Side-chain changes in a minibinder against the chaperone SecB

This site on SecB, a protein-export chaperone from Vibrionaceae, posed a problem of mixed chemistry: a binder had to cover hydrophobic helical surface while accommodating polar side chains and exposed backbone groups beside it. The starting design, a 91-residue minibinder, faced the site with two helices and the loop between them.

Target sequence: MNLQLVSTKVEKLNLTQSEPLDIEENDLSFKFGNAYSNESPDTFQVIFEMSLLLTEDSNAQNAQLDVEYVALFKASEEIDDDFKVSPFPQVNAPAIAYPFLRAFLGTFLLNAGYEPVMLPSVNFQALYKESK

Starting binder sequence: GGTEVYEVEDDDYVLVIELDYDEGELRIYLKDKDEDDYDEDDLVVELKNPSMMEVYEDFGEQLVNGFDDGVFDKDMVKNSAESFADFVKNR

A model of the two together, with the target as the first chain:
Amino acid sequence: MNLQLVSTKVEKLNLTQSEPLDIEENDLSFKFGNAYSNESPDTFQVIFEMSLLLTEDSNAQNAQLDVEYVALFKASEEIDDDFKVSPFPQVNAPAIAYPFLRAFLGTFLLNAGYEPVMLPSVNFQALYKESK
Amino acid sequence: GGTEVYEVEDDDYVLVIELDYDEGELRIYLKDKDEDDYDEDDLVVELKNPSMMEVYEDFGEQLVNGFDDGVFDKDMVKNSAESFADFVKNR
């Protein structure tokens, strides 16, 4: 079974100012999942969803960033139920795509006037092992 | 600067990842354990783009973790590396 990353795309990007919070650190919520298509049975998506609460520098105002980042993959064979629970969509695919999301967010935040924020590395292998 | 090298192995193969910060390069090798030191014949992908070094570093870490934990075998590592390289080169 071989995977080909076909495209990555920001499907949702929302940045809004929020009221000051009583915390001093950025806050991150992150998850991902897979989507499959009956119409294209050799393709699937990795969908990353993240929410980041950013603290502003000197003005004590916070911002909330919501992102949905979608990576489209093509498999060398038609996808079956055994594939769906395998490491391919849950480890290999997100491992290929996540570096692009992380780089996008870093570049976006810097150009949008925020302090650079390094997203943590994600250990997709550990997450997969825990889910078994 | 310089080049950082990560080397991990399973029962049969050695994965080597070179991150060349001076040249902005990622090099990924897979060699048979029975072979001498790795060389150009073991090269799976070679990418050069200094602006991509954070992406290269993150991807390399994913491969190392997967191979070291035994979730990725040699063929999965090779396919993942080639898929990553093809995508980067076509953008």

All structures and binding effects described here came from calculation, not experiment. Each variant was made from, and compared with, the best design so far. Mutated residues belong to the binder, and the residues they touched belong to the target.

The first variant had aspartate in place of Asn65, a first-helix residue that grazed Gln125. Predicted binding was essentially unchanged, and the starting design was retained. Aspartate made the same marginal contact, probably too little for its charge to matter.

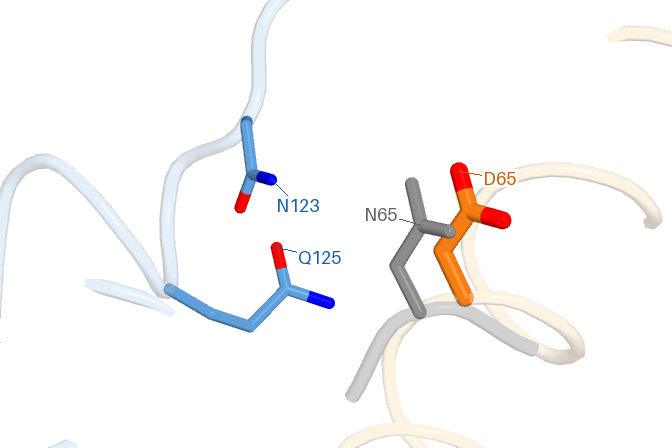
Aspartate in place of Asn65 near target Asn123 and Gln125, with the old side chain gray, the new one orange and the target blue. These views use one predicted model apiece and draw its polar contacts as dashes; some don't hold up in repeat predictions, and the text doesn't count them.

The next variant put tyrosine in place of Phe59, glutamate in place of Gln62 and aspartate in place of Asn79. Phe59 had rested on Ile96. Gln62 had lain against Ala95 and Phe124, hydrogen-bonding to the Val122 backbone and, through its own backbone, to Gln125. Asn79 had touched target Asn2 and bonded to the Leu3 backbone. Predicted binding was weaker, with no reliable placement of the binder, and the mutations were dropped. Losing two amide donors, or bringing a hydroxyl to a hydrophobic contact, may have been responsible.

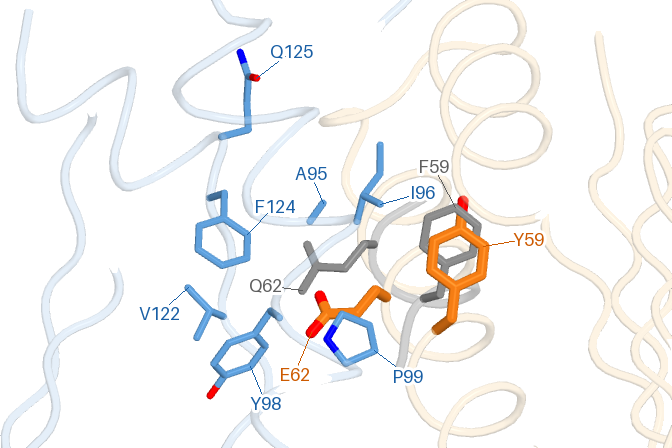
Glutamate in place of Gln62 and tyrosine in place of Phe59, near target Ala95, Ile96, Val122 and Phe124.

Asparagine in place of Gly2, a loop residue without lasting target contact, was combined with tryptophan in place of Asn65, which had only brushed Gln125. Predicted binding was stronger, and both were carried forward. The tryptophan lay across Ser121, Val122 and Asn123, while position 2 remained unengaged. The broad indole plausibly helped by covering this target loop, although it was not tested alone.

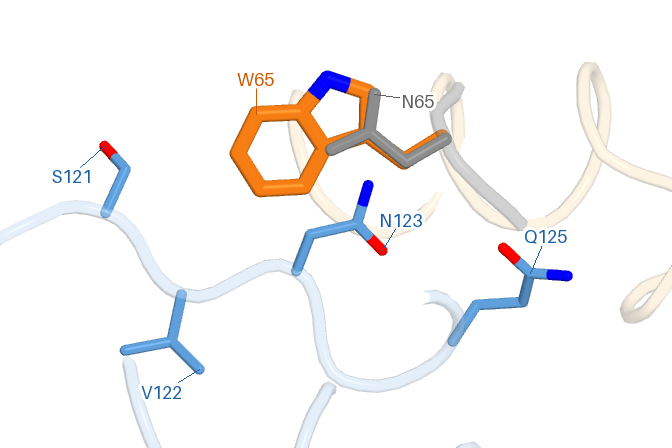
Tryptophan in place of Asn65, beside target Ser121, Val122 and Asn123.

Another variant carried glutamine in place of Val55, tyrosine in place of Glu61 and glutamine in place of Met76. The original residues had, respectively, covered Pro99 and Phe100, hydrogen-bonded to Ser121, and touched Phe88. Predicted binding stayed about level, so none was adopted. Gln55 met Pro99 and Ala103, Tyr61 only skimmed Ser121, and Gln76 still reached Phe88. These positions may have been tolerant, or the effects may have cancelled.

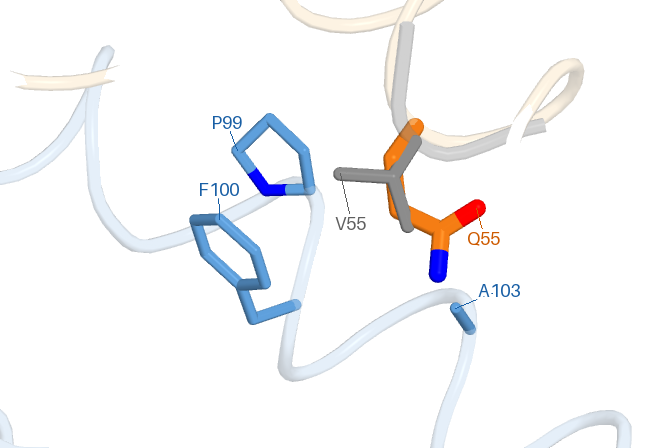
Glutamine in place of Val55, near target Pro99, Phe100 and Ala103.

Aspartate in place of Met76 altered the second-helix residue that leaned on Phe88. This gave stronger predicted binding and became the best design so far. The aspartate hardly reached Phe88 or Asn92, so the contacts did not explain the gain.

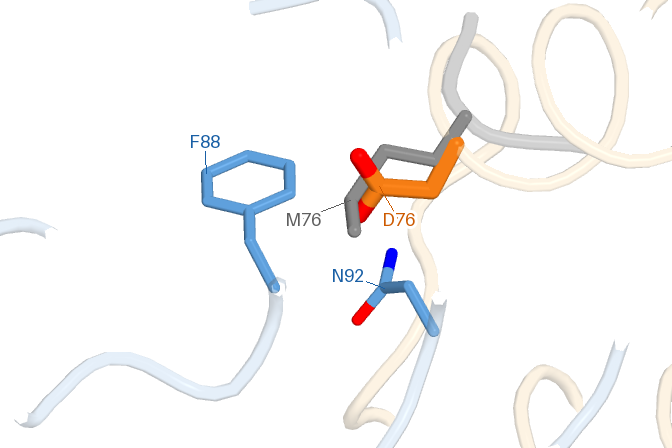
Aspartate in place of Met76, near target Phe88 and Asn92.

Further along that helix, aspartate in place of Ser80 accompanied threonine in place of Ser83. Ser80 had touched Ile96, and Ser83 had hydrogen-bonded to the backbone of Leu3 and Leu5. Predicted binding strengthened, and the pair was kept. Asp80 bonded to Asn92 and still met Ile96. Thr83 retained the Leu3 bond and nestled against Leu3, Gln4, Leu5 and Ile96, while the binder's Asn79 traded its Leu3 bond for one to target Asn2. The carboxylate acceptor, the added methyl group or both could have improved the fit.

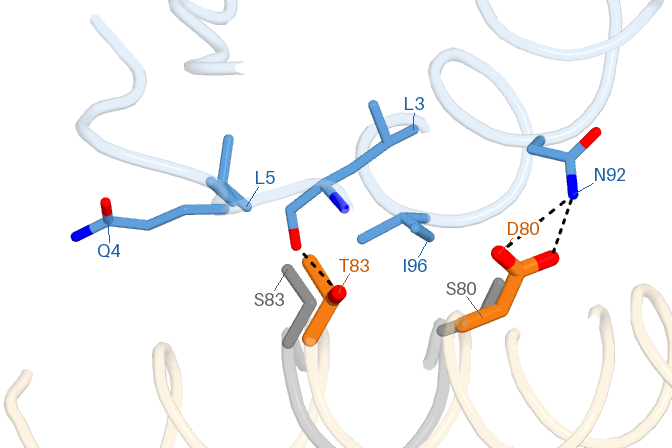
Threonine in place of Ser83 and aspartate in place of Ser80, with target Leu3, Leu5, Asn92 and Ile96.

Phenylalanine in place of Val55 changed the side chain facing Pro99 and Phe100. Predicted binding was much weaker, and valine stayed. The ring kept both contacts and added Ala103, but was perhaps too bulky and rigid for a space that had apparently accepted flexible glutamine.

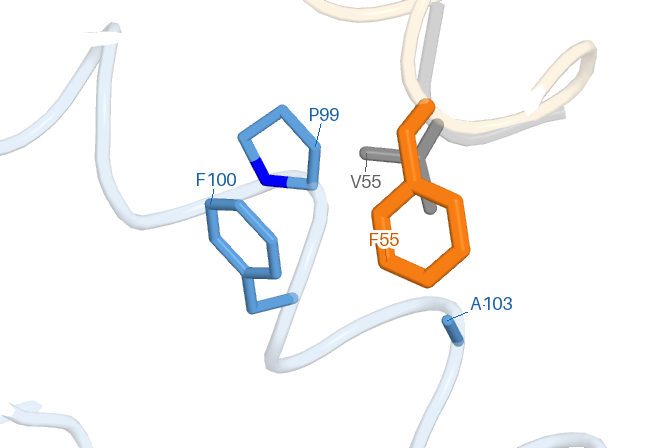
Phenylalanine in place of Val55, against target Pro99, Phe100 and Ala103.

Phenylalanine in place of Val55 was then paired with glutamate in place of Phe72, a loop residue seated on Val91 and Asn92. Again predicted binding was far weaker, now without a dependable bound arrangement, and the variant was discarded. A charge beside Val91 may have added to the harm that Phe55 caused alone.

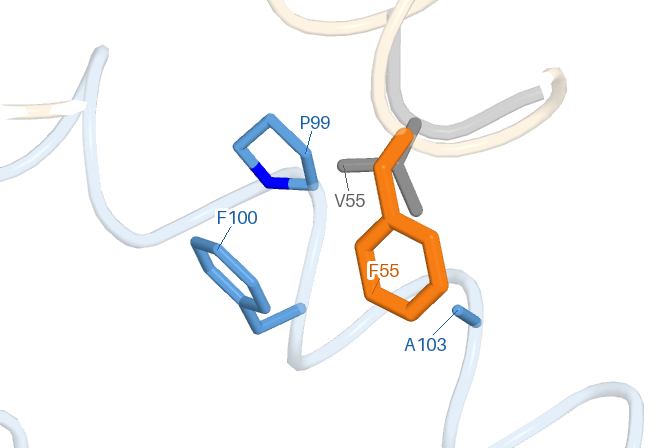
Phenylalanine in place of Val55 in the paired variant, with target Pro99, Phe100 and Ala103.

Tryptophan in place of Gln62 came with tryptophan in place of Phe84. The glutamine had bonded to the Val122 backbone beside Ala95 and Phe124, and the phenylalanine had covered Ile96 and Phe100. Predicted binding became much weaker, and neither was kept. The complex could not be modelled with confidence, possibly because one or both indoles crowded the center of the interface.

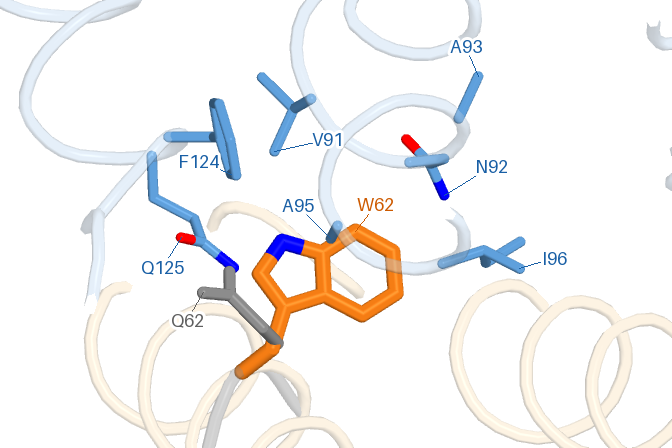
Tryptophan in place of Gln62, overlaid on the earlier design's pose near target Ala95, Ile96 and Phe124.

A further variant had aspartate in place of Gln62, the partner of the Val122 backbone, and glutamate in place of Asp76, which skimmed Phe88 and Asn92. It was set aside with far weaker predicted binding. Asp62 only grazed Ala95, Glu76 had no persistent contact, and the binder's Asp69 and Val71 lost contacts too. Aspartate probably lacked glutamine's reach and donor group, though the two mutations were not separated.

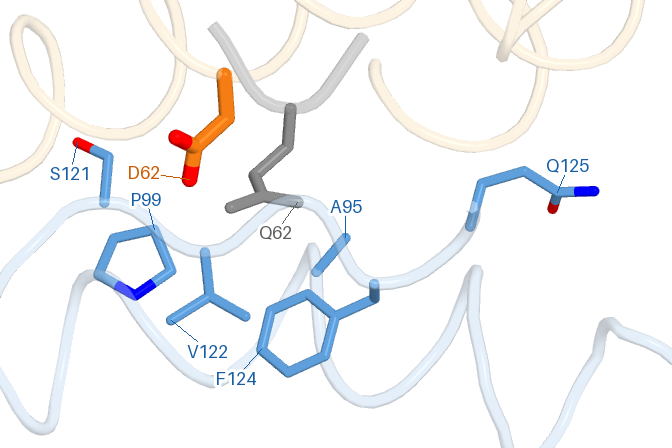
Aspartate in place of Gln62, near target Ala95, Val122, Phe124 and Gln125.

In the first helix, aspartate in place of Glu54, which had no regular target partner, was joined by arginine in place of Phe59, which rested on Ile96. Predicted binding weakened sharply, no trustworthy pose emerged, and the variant was rejected. Burying a charge against isoleucine was a plausible cause.

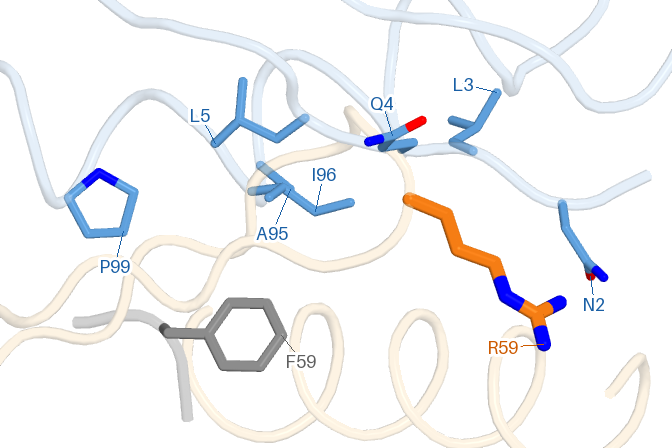
Arginine in place of Phe59, overlaid on the earlier design's pose near target Leu3, Leu5 and Ile96.

Serine in place of the binder's unengaged Asn2 was tested with asparagine in place of Trp65 and serine in place of Thr83. Trp65 had covered Ser121 through Asn123, and Thr83 had touched Leu3 through Leu5 and Ile96. Predicted binding was much weaker, so the best design so far stood. Asn65 merely brushed Gln125, and Ser83 bonded to the Leu3 and Leu5 backbone without threonine's packing. The extra hydrogen bond apparently could not offset the surface uncovered at the two positions.

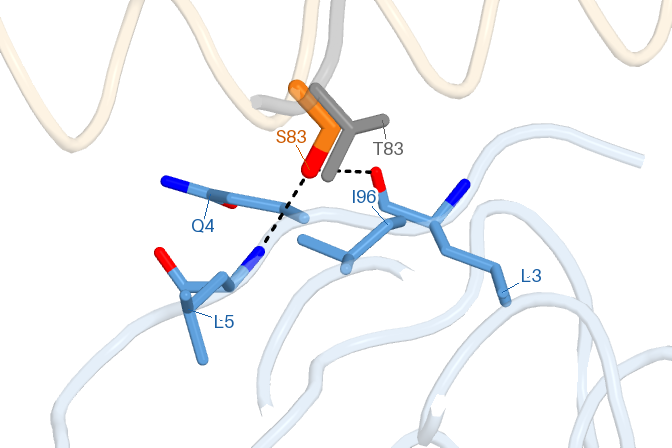
Serine in place of Thr83, beside target Leu3, Gln4, Leu5 and Ile96.

Threonine in place of Trp65, over the Ser121 loop, was combined with asparagine in place of Phe87, which spanned Leu5 through Thr8 and Phe100. The result was far weaker predicted binding, and both aromatics were retained. Thr65 scarcely reached Asn123, and Asn87 kept only Leu5. Lost ring contacts likely outweighed a new hydrogen bond from the binder's Arg91 to Thr8.

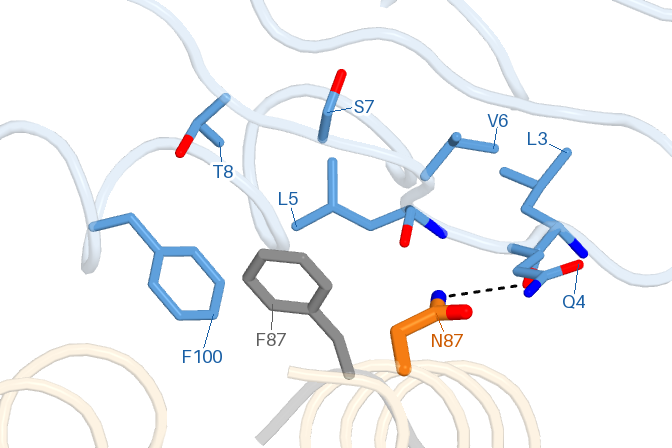
Asparagine in place of Phe87, near target Leu5 through Thr8 and Phe100.

Next came isoleucine in place of Glu25, aspartate in place of Glu54 and leucine in place of Asn79. Neither glutamate had engaged the target consistently, whereas Asn79 had hydrogen-bonded to target Asn2. Predicted binding was stronger, and all three were adopted. Only Leu79 made steady contact, settling against Leu3 and Phe88. These nonpolar neighbors may have suited leucine better than an amide, although the other mutations could have contributed.

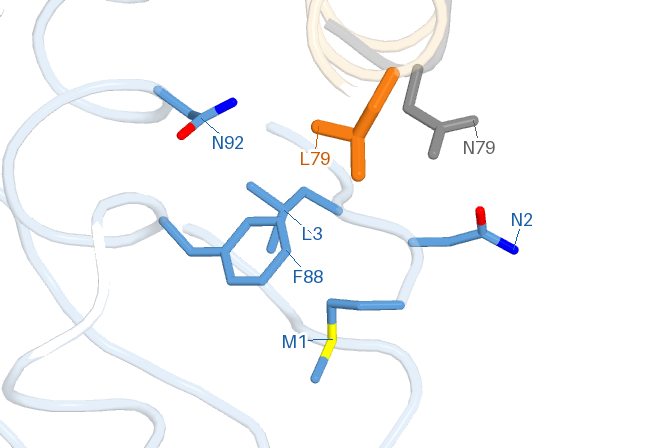
Leucine in place of Asn79, near target Asn2, Leu3 and Phe88.

Isoleucine in place of Phe72, which sat on Val91 and Asn92, was paired with isoleucine in place of Val88, which touched Phe100. Weaker predicted binding ruled the pair out. Ile88 still met Phe100, but Ile72 only skimmed its neighbors, and the binder's Leu79 lost Phe88. Position 72 may have needed the reach of a ring.

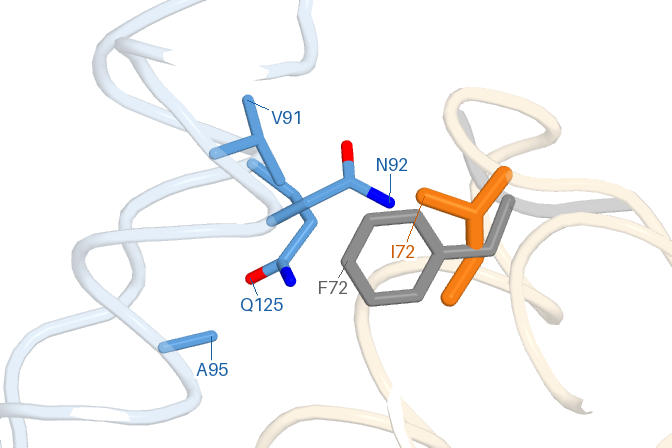
Isoleucine in place of Phe72, near target Val91 and Asn92.

Phenylalanine in place of Gly66 changed a first-helix position that grazed Gln125. Predicted binding was much weaker, the binder's placement became uncertain, and glycine remained. The helix probably passed too close to the target to admit a ring.

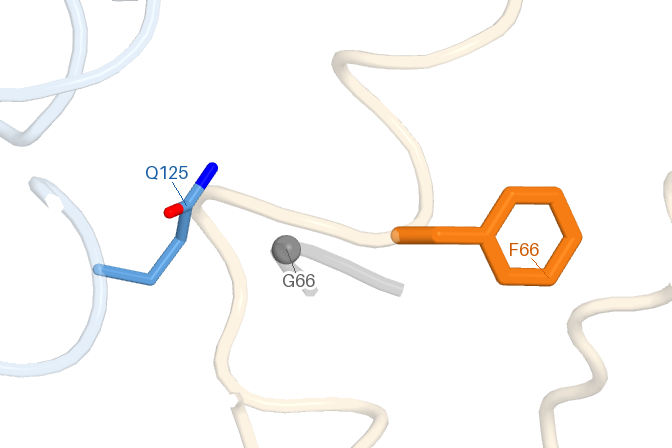
Phenylalanine in place of Gly66, overlaid on the earlier design's pose beside target Gln125.

Isoleucine in place of Phe84 altered the residue bridging Ile96 and Phe100. Predicted binding proved far weaker, and the mutation was dropped. Ile84 reached only Ile96, while the binder's Phe59 lost Ile96 and its Gln62 lost Val122 and Phe124. The phenyl ring therefore seemed to support the seating of both helices.

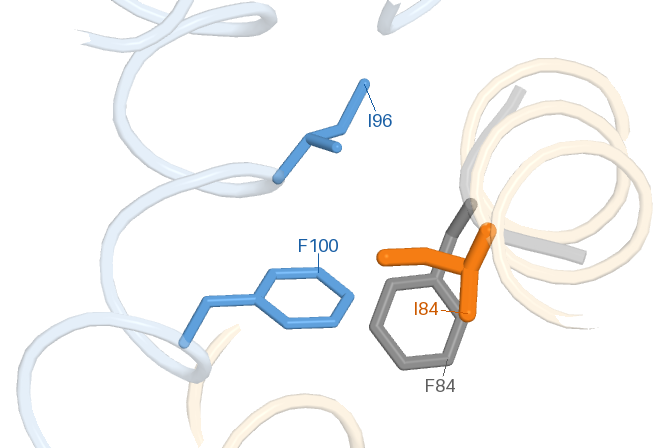
Isoleucine in place of Phe84, with target Ile96 and Phe100.

The best design overall differed from the start by Asn2, Ile25, Asp54, Trp65, Asp76, Leu79, Asp80 and Thr83. Its interface was modelled with confidence, and its predicted binding was much stronger than that of the starting design.

Final binder sequence: GNTEVYEVEDDDYVLVIELDYDEGILRIYLKDKDEDDYDEDDLVVELKNPSMMDVYEDFGEQLVWGFDDGVFDKDDVKLDAETFADFVKNR

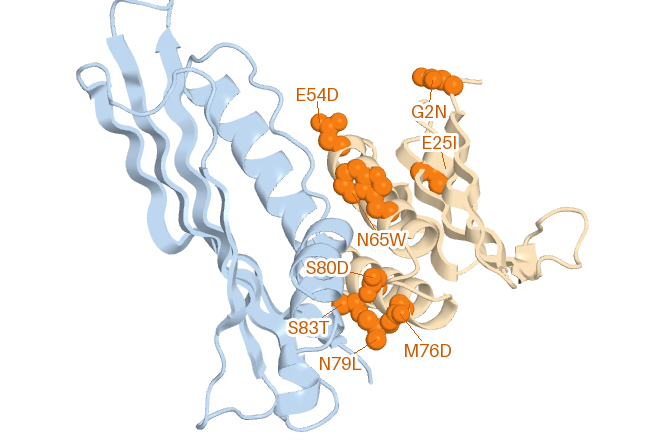
The final complex, with the target pale blue, the binder pale orange and side chains that differ from the start as orange spheres.

The predictions favored a closely fitted hydrophobic center, with binder Phe59, Phe84 and Phe87 over target Ile96, Phe100 and Leu5, compact Val55 on target Pro99, and Phe72 on target Val91. Around it they favored Gln62 bonded to the target's Val122 backbone, Trp65 across the same loop, Leu79 against target Leu3 and Phe88, Asp80 bonded to target Asn92, and Thr83 both bonding and packing along the target's first strand. Much of this evidence came from combined mutations. Aspartate was also preferred at 76, and the salt bridge from binder Asp58 to target Arg102 persisted untested. The clearest changes to avoid were a phenyl ring at 55 or 66 and isoleucine at 84; less certainly, the predictions disfavored charges at 59, 62 or 72, tryptophan at 62 or 84, and small side chains at 65 or 87.